# Notebook: a minibinder against the bacterial ribosomal protein uS17

The most distinctive residue of this site is a lysine. It sits in a strand of the target among leucines and valines, so a binder has to satisfy a positive charge and a greasy surface in the same small area. The target is the small ribosomal subunit protein uS17 from Bacteria, which helps build the small subunit by binding ribosomal RNA. The binder is a helical minibinder of 89 residues. Structures and outcomes alike are computed: each verdict rests on a predicted interface score, not on a measurement.

Target sequence: MSVQDANVKKSKPLQGVVTSDKMDKAGVCTVERMVRHTRYGKYVKRRTKIMFHDEKNQCKVGDSVLIIPSRPHSARKRFDLLKVVETAKA

Starting design: GPASIKEILEAIVDKVEASEKIFYRVRRRLRAIKAAGLSDREIAREMRRILASIGLGHLTASDDDMATVFDWLMNIMEILRKKMKLPDQ

A model of the two together, with the target as the first chain:
Amino acid sequence: MSVQDANVKKSKPLQGVVTSDKMDKAGVCTVERMVRHTRYGKYVKRRTKIMFHDEKNQCKVGDSVLIIPSRPHSARKRFDLLKVVETAKA
Amino acid sequence: GPASIKEILEAIVDKVEASEKIFYRVRRRLRAIKAAGLSDREIAREMRRILASIGLGHLTASDDDMATVFDWLMNIMEILRKKMKLPDQ
């Protein structure tokens, strides 16, 4: 279940950029989406913060990550880290 | 025992990132399964064949979990294509 969609019936894998890595076995990323403006058909950016489980504490702030839906670890932690897609550059 | 969806997806991602040929072969197979409009049981059978073809035949899971792997992998493959800088062909 996706927490960024108020009445989501089905979640899917998402890509985001890690904004917090200070928690044990958890991270926060920002997922950016283009949402179509219904009246003008113009797309606008939307950003949503998503907490995910990181069993091995492998993500760091700035990494691009791929997360997948999971059984809830907690009320807010409903995704698992699948892969660090791109590491932050030094 | 049975592998989790996450374990199966991690293994597939590792294989397809390692080889452009494996990536496109898997994507072609996934697209064919999607186009055929198969039942979850039939999708699971095809997914097991894909896993075996890329050296992951030892990973087992229920039909429902395999159908979920298929559904999520369709989205994951596009993310990986962009990361790998591969053309959309």

The distinctive lysine is the target's Lys83. Around it lie the target's Leu66, Ile68, Leu82 and Val85, all in strands, with Pro13 in a nearby loop. Two binder helices cover this surface. In helix 1, the binder's Lys6 and Leu9 reach Ile68, Glu10 lies against Leu82, and Asp14 and Glu17 form salt bridges with the target's Lys83. In helix 4, the binder's Trp72 covers Pro13, Ile68 and Pro69, Ile76 touches Pro13 and Leu66, and Ile79 meets Gln15. The binder has a Lys83 of its own, close to the target's Lys83.

Each mutant below is compared with the parent, meaning the best design so far.

## 1. Lys85Gly

Lys85Gly, in the loop after helix 4, gives a mutant that is inferior by the score, and the parent stays. The binder's Lys85 has no steady contact with the target, and the mutant is not placed confidently enough for new contacts to be read. The contacts therefore do not explain the drop.

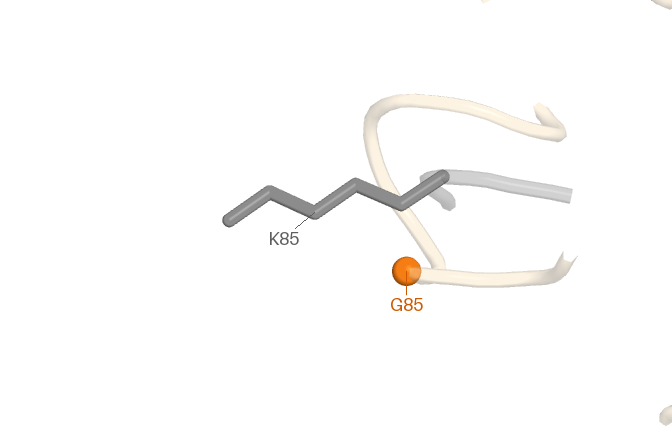
Close-up of Lys85Gly, with the old side chain gray and the new one orange; target residues are blue in these close-ups, but none is near enough to be drawn here. These views use one predicted model apiece and draw its polar contacts as dashes; the text follows the consensus of the predictions, so the two can differ.

## 2. Lys6Tyr

Lys6Tyr, in helix 1, is predicted to bind far more weakly than the parent, which is kept. In the parent, the binder's Lys6 lies against the target's Ile68 and Asp80. Its positive charge suits an aspartate neighbor, and its long chain can still rest on an isoleucine. Tyrosine is bulkier and carries no such charge, which may be why the model finds no reliable placement for the mutant.

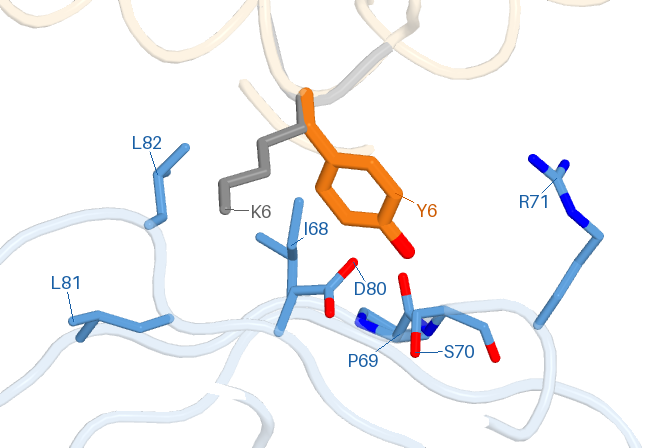
Close-up of Lys6Tyr, laid onto the earlier design's pose, near the target's Ile68, Asp80 and Leu82.

## 3. Trp72Leu + Asn75Asp

Trp72Leu + Asn75Asp, both in helix 4, make a mutant whose predicted affinity is lower, so the parent remains. The binder's Trp72 spans the target's Pro13, Ile68 and Pro69; Leu72 keeps the two prolines but loses Ile68. Asp75 now rests on Pro13, which Asn75 only grazes, along with Lys12. Elsewhere, the binder's Ile79 lets go of the target's Gln15. The smaller side chain at 72 probably covers less surface, though the pair cannot be separated here.

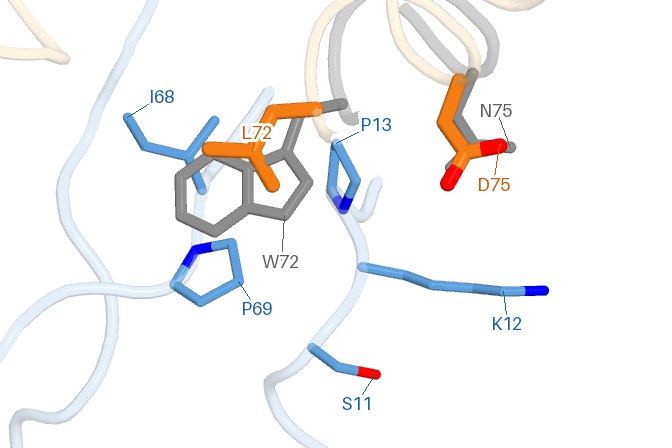
Close-up of Trp72Leu + Asn75Asp beside the target's Pro13, Ile68 and Pro69.

## 4. Lys83Leu

Lys83Leu, in helix 4, is superior by the score and becomes the new parent. The binder's old Lys83 touches the target's Val85 but also sits close to the target's Lys83, and two positive charges repel. Leu83 keeps Val85 and adds Gln15. Nearby, the binder's Ile79 gains Leu14 and Leu66, and its Leu80 gains Val85. Removing the like charge while adding a greasy side chain is the likely reason.

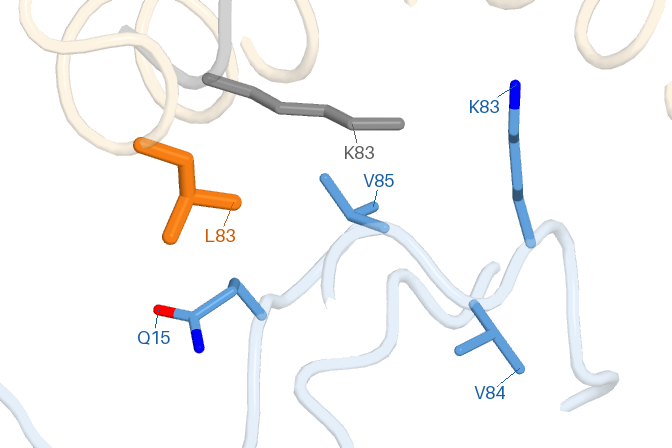
Close-up of Lys83Leu with the target's Gln15, Lys83 and Val85.

## 5. Glu10Asp

Glu10Asp, in helix 1, is predicted to diminish binding by a wide margin, and the parent holds. The binder's Glu10 rests against the target's Leu82. Aspartate has the same charge on a shorter chain, so lost reach is a plausible cause. The mutant's own pose is too uncertain to show which contacts survive.

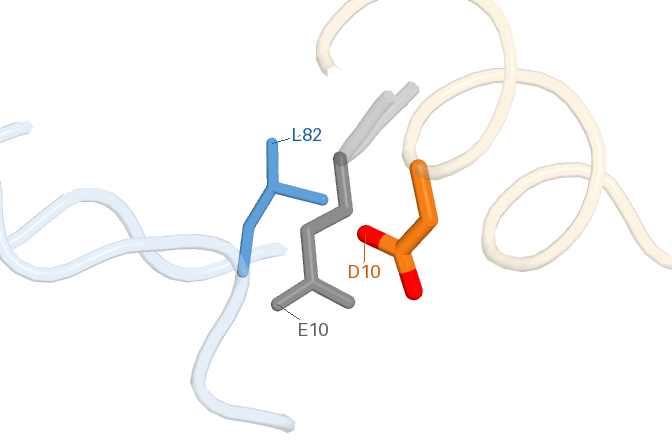
Close-up of Glu10Asp next to the target's Leu82.

## 6. Leu9Ile + Leu80Met

Leu9Ile + Leu80Met, one replacement in helix 1 and one in helix 4, give a mutant that is far inferior by the score; the parent is unchanged. The binder's Leu9 sits on the target's Leu82, while its Leu80 covers Leu66 and Val85. Both replacements stay greasy, so polarity cannot be the problem. A changed side-chain shape may fit less well, but no dependable pose shows where, and neither replacement can be blamed alone.

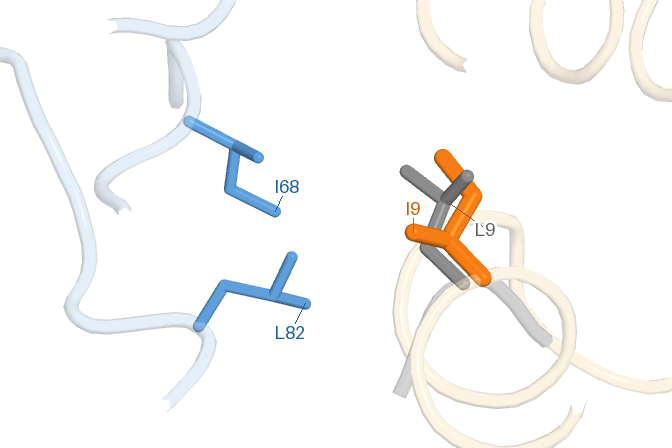
Close-up of Leu9Ile near the target's Ile68 and Leu82.

## 7. Trp72Phe

Trp72Phe, in helix 4, has a much lower predicted affinity than the parent, which stays in place. The binder's Trp72 covers the target's Pro13, Ile68 and Pro69. Phenylalanine is still aromatic but smaller, so an aromatic ring alone does not seem to be enough; the site probably draws on tryptophan's full size. The model gives no trustworthy placement for Phe72.

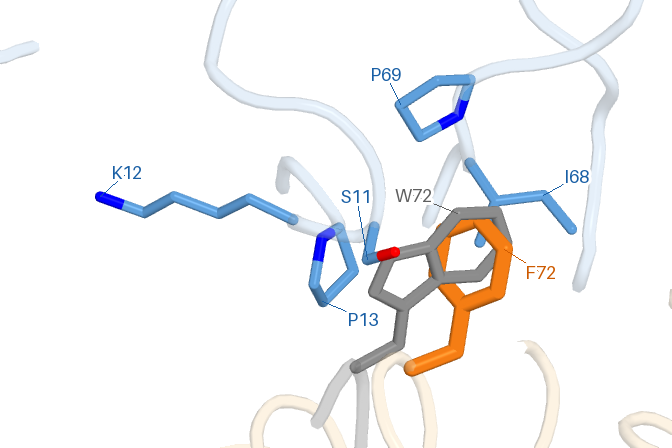
Close-up of Trp72Phe with the target's Pro13, Ile68 and Pro69.

## 8. Ile79Leu

Ile79Leu, in helix 4, leaves the score about where it was, and the parent is retained. Both side chains touch the target's Leu14, Gln15 and Leu66. Small contacts appear around them: the binder's Asn75 reaches Pro13, Ile76 reaches Leu82 and Leu83 reaches Leu66. Leucine and isoleucine are equally greasy and similar in size, which fits the level result, even though the extra contacts bring no predicted gain.

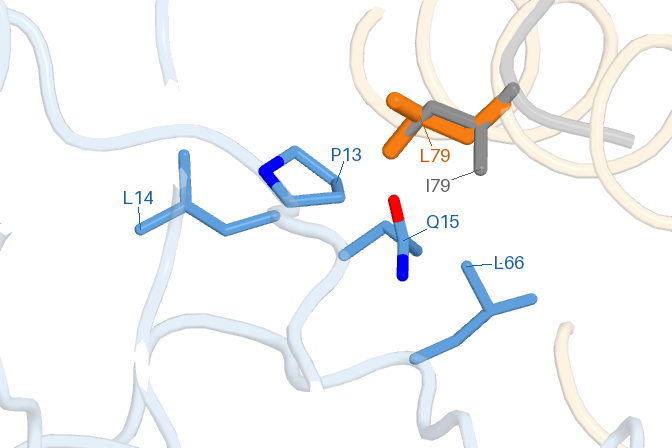
Close-up of Ile79Leu among the target's Leu14, Gln15 and Leu66.

## 9. Ile79Pro

Ile79Pro, at the same helix 4 position, is predicted to bind far more weakly, and the parent carries on. The binder's Ile79 holds the target's Leu14, Gln15 and Leu66, and no contact can be read with confidence for Pro79. Proline disrupts helices, so the damage probably reaches beyond this one side chain.

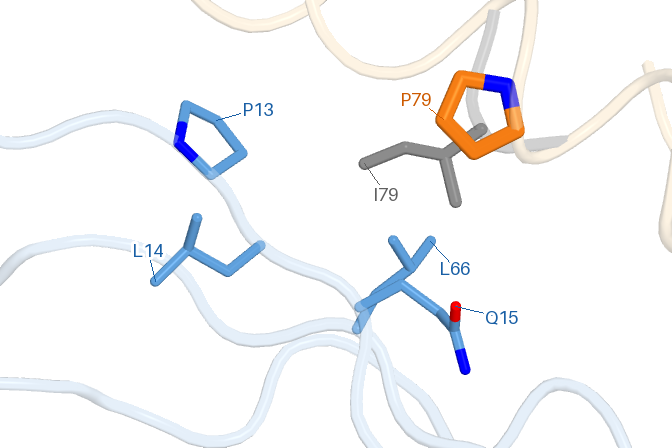
Close-up of Ile79Pro, laid onto the earlier design's pose, near the target's Leu14, Gln15 and Leu66.

## 10. Ile76Met + Leu80Met

Ile76Met + Leu80Met, both in helix 4, produce a mutant that is inferior by the score, so the parent stands. The binder's Met76 keeps the target's Pro13 and adds Leu82. Met80, however, only brushes Leu66 and loses Val85, both of which Leu80 covers. The binder's Ile79 also loses Leu14, and its Leu83 loses Gln15. The thinner greasy cover may outweigh the one new contact, but the two replacements are not tested apart.

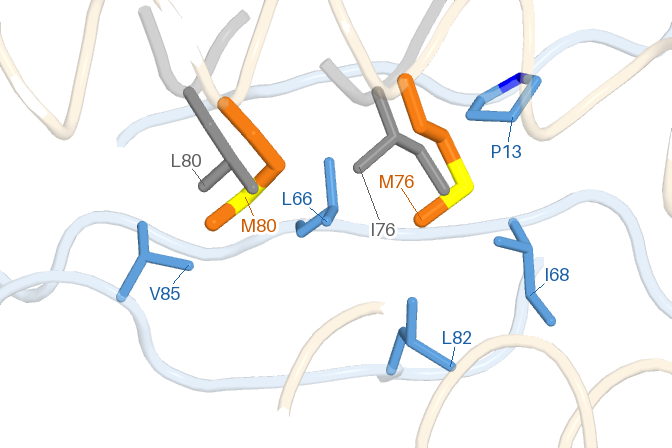
Close-up of Ile76Met + Leu80Met with the target's Pro13, Leu66, Leu82 and Val85.

## 11. Glu10Gln + Ile79His

Glu10Gln + Ile79His, spread over helices 1 and 4, are together predicted to diminish binding greatly; the parent is kept. Gln10 still rests on the target's Leu82. His79 gains a hydrogen bond to Gln15 and keeps Leu66, but loses Leu14. In helix 1, the binder's Lys6 touches Asp80 but gives up its hydrogen bond to the backbone of Leu81, Val13 leaves the target's Lys83, and Asp14 loses its salt bridge with that same lysine. Losing this charge pairing is a likely part of the cost, whichever replacement sets it off.

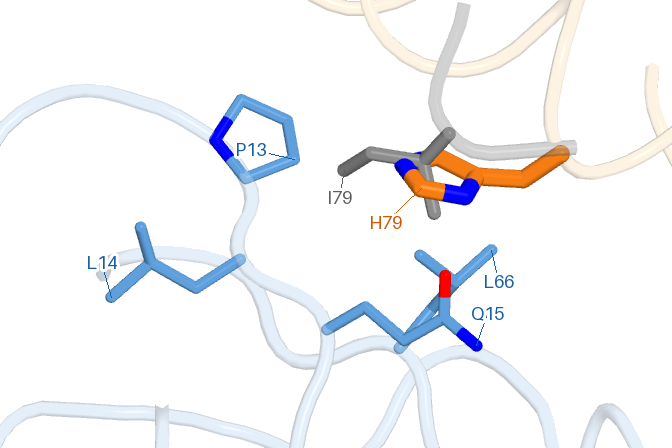
Close-up of Ile79His near the target's Leu14, Gln15 and Leu66.

## 12. Glu10Lys

Glu10Lys, in helix 1, is level with the parent by the score, and the parent is not replaced. The binder's Lys10 barely reaches the target's Leu82, where Glu10 rests firmly. Two neighbors also lose contacts: the binder's Val13 with the target's Lys83, and Leu80 with Val85. The contacts suggest a loss that the score does not show. Even so, a negative charge at position 10 does not appear essential.

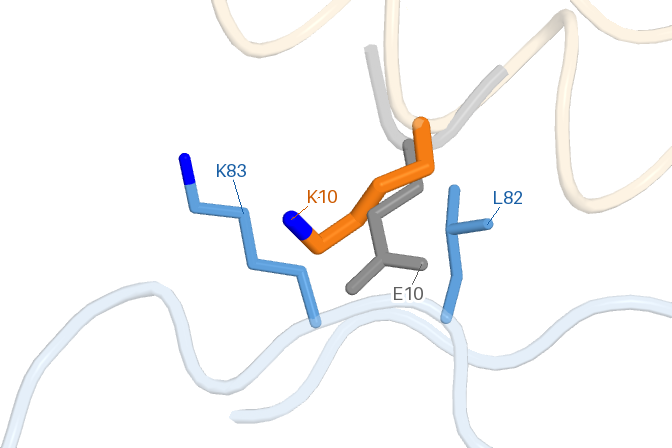
Close-up of Glu10Lys beside the target's Leu82 and Lys83.

## 13. Leu9Glu

Leu9Glu, in helix 1, falls far below the parent in predicted affinity, and the parent remains. The binder's Leu9 lies on the target's Leu82, a greasy partner for a greasy side chain. Glutamate puts a charge there, which is probably costly to bury against leucine. The mutant has no firm pose from which to read new contacts.

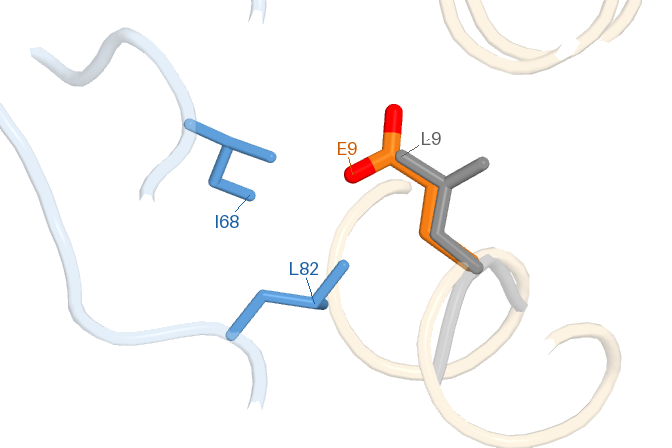
Close-up of Leu9Glu, laid onto the earlier design's pose, near the target's Ile68 and Leu82.

## 14. Leu80His

Leu80His, in helix 4, is far inferior by the score, leaving the parent as it was. The binder's Leu80 covers the target's Leu66 and Val85. Histidine is more polar and suits these two greasy residues poorly, a reasonable explanation given that the mutant's placement is unclear.

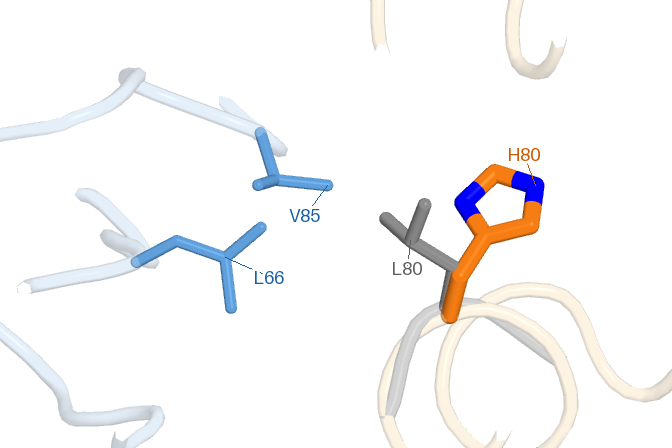
Close-up of Leu80His, laid onto the earlier design's pose, near the target's Leu66 and Val85.

## 15. Asn75Thr

Asn75Thr, in helix 4, is predicted to boost binding, and this mutant becomes the parent. The binder's Asn75 only skims the target's Lys12 and Pro13, whereas Thr75 settles against Pro13. Threonine has a methyl group where asparagine has a polar amide, which probably suits proline better.

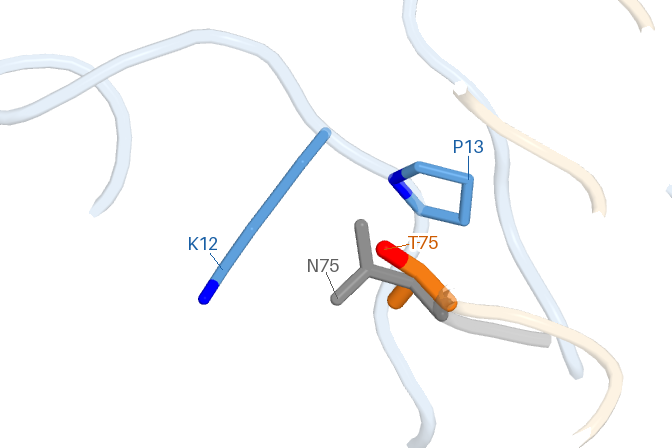
Close-up of Asn75Thr with the target's Lys12 and Pro13.

## 16. Glu10Leu + Glu17Met

Glu10Leu + Glu17Met, both in helix 1, form a mutant that is predicted to bind more tightly, and it is the parent from here on. The binder's Leu10 keeps the target's Leu82 and adds Lys83. Met17 gives up Glu17's salt bridge with the target's Lys83 but still lies along that residue and gains Val85. The wider greasy contact seems to repay the lost charge pair, with the binder's Asp14 still bridging to Lys83. How much each replacement contributes is unknown.

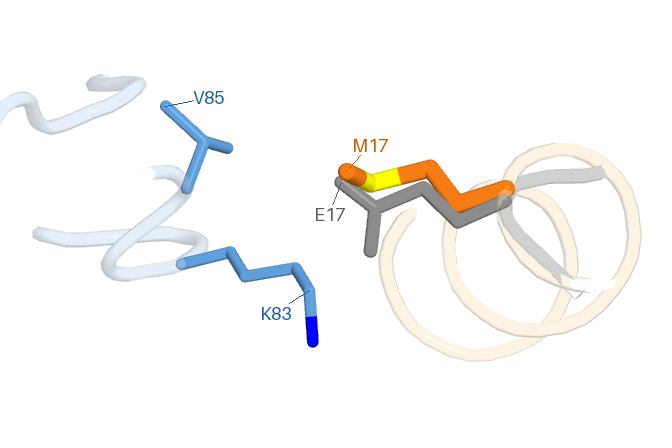
Close-up of Glu17Met with the target's Lys83 and Val85.

## 17. Val13Pro

Val13Pro, in helix 1, is predicted to bind much more weakly, so the parent is retained. Pro13 still touches the target's Lys83, as Val13 does, but the binder's Met17 loses its contact with that lysine. Because the direct contact survives, the likelier cause is strain that proline puts on the helix.

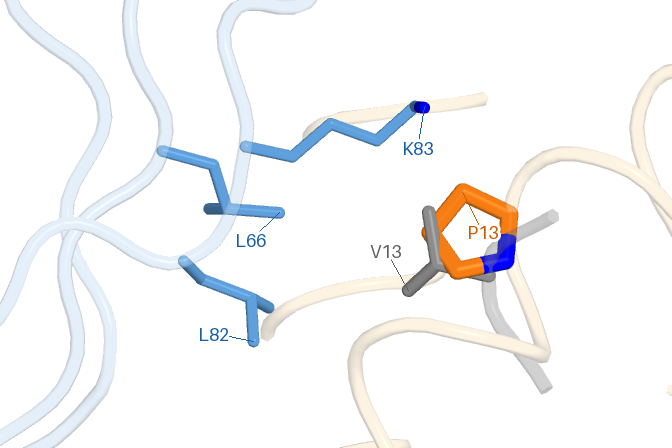
Close-up of Val13Pro near the target's Leu82 and Lys83.

## The best design

The overall best is the parent formed by Glu10Leu + Glu17Met on top of Lys83Leu and Asn75Thr. By the score it is far superior to the starting design, and its predicted interface is confident.

Final design: GPASIKEILLAIVDKVMASEKIFYRVRRRLRAIKAAGLSDREIAREMRRILASIGLGHLTASDDDMATVFDWLMTIMEILRKLMKLPDQ

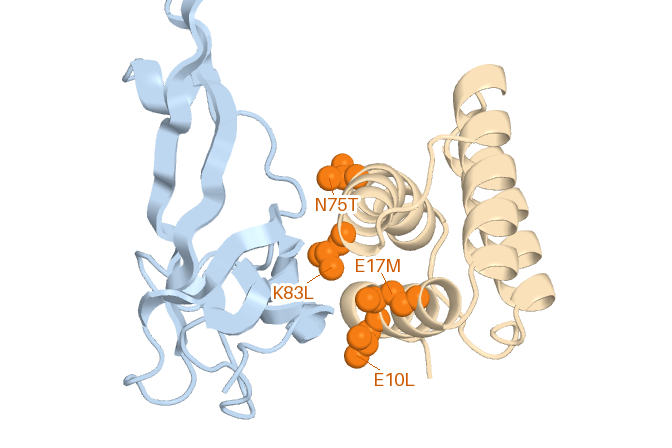
The whole final complex, with the target pale blue, the binder pale orange, and the side chains that differ from the start shown as orange spheres.

## What this target wants from a binder

The predictions favor a greasy helix 4. Position 72 wants tryptophan, whose size covers the target's Pro13, Ile68 and Pro69; phenylalanine falls far short, and leucine fares worse in company with Asp75. Threonine at 75 suits Pro13. Position 79 accepts isoleucine or leucine against Leu14, Gln15 and Leu66, but not proline. Leucine serves well at 80, where histidine does badly, and at 83, where lysine would face the target's Lys83. Methionine at 76 or 80 appears only in losing pairs, so its own effect stays open.

In helix 1, the predictions favor lysine over tyrosine at 6, near Ile68 and Asp80, and leucine over glutamate at 9, against Ile68 and Leu82. Position 10 tolerates glutamate or lysine but not the shorter aspartate. Leucine there does well alongside Met17, though their shares are not separated. Asp14 supplies the negative charge for the target's Lys83, while greasy neighbors cover the rest of that residue. What to avoid is proline within either helix, charge against the leucines, and a positive charge crowding the target's Lys83.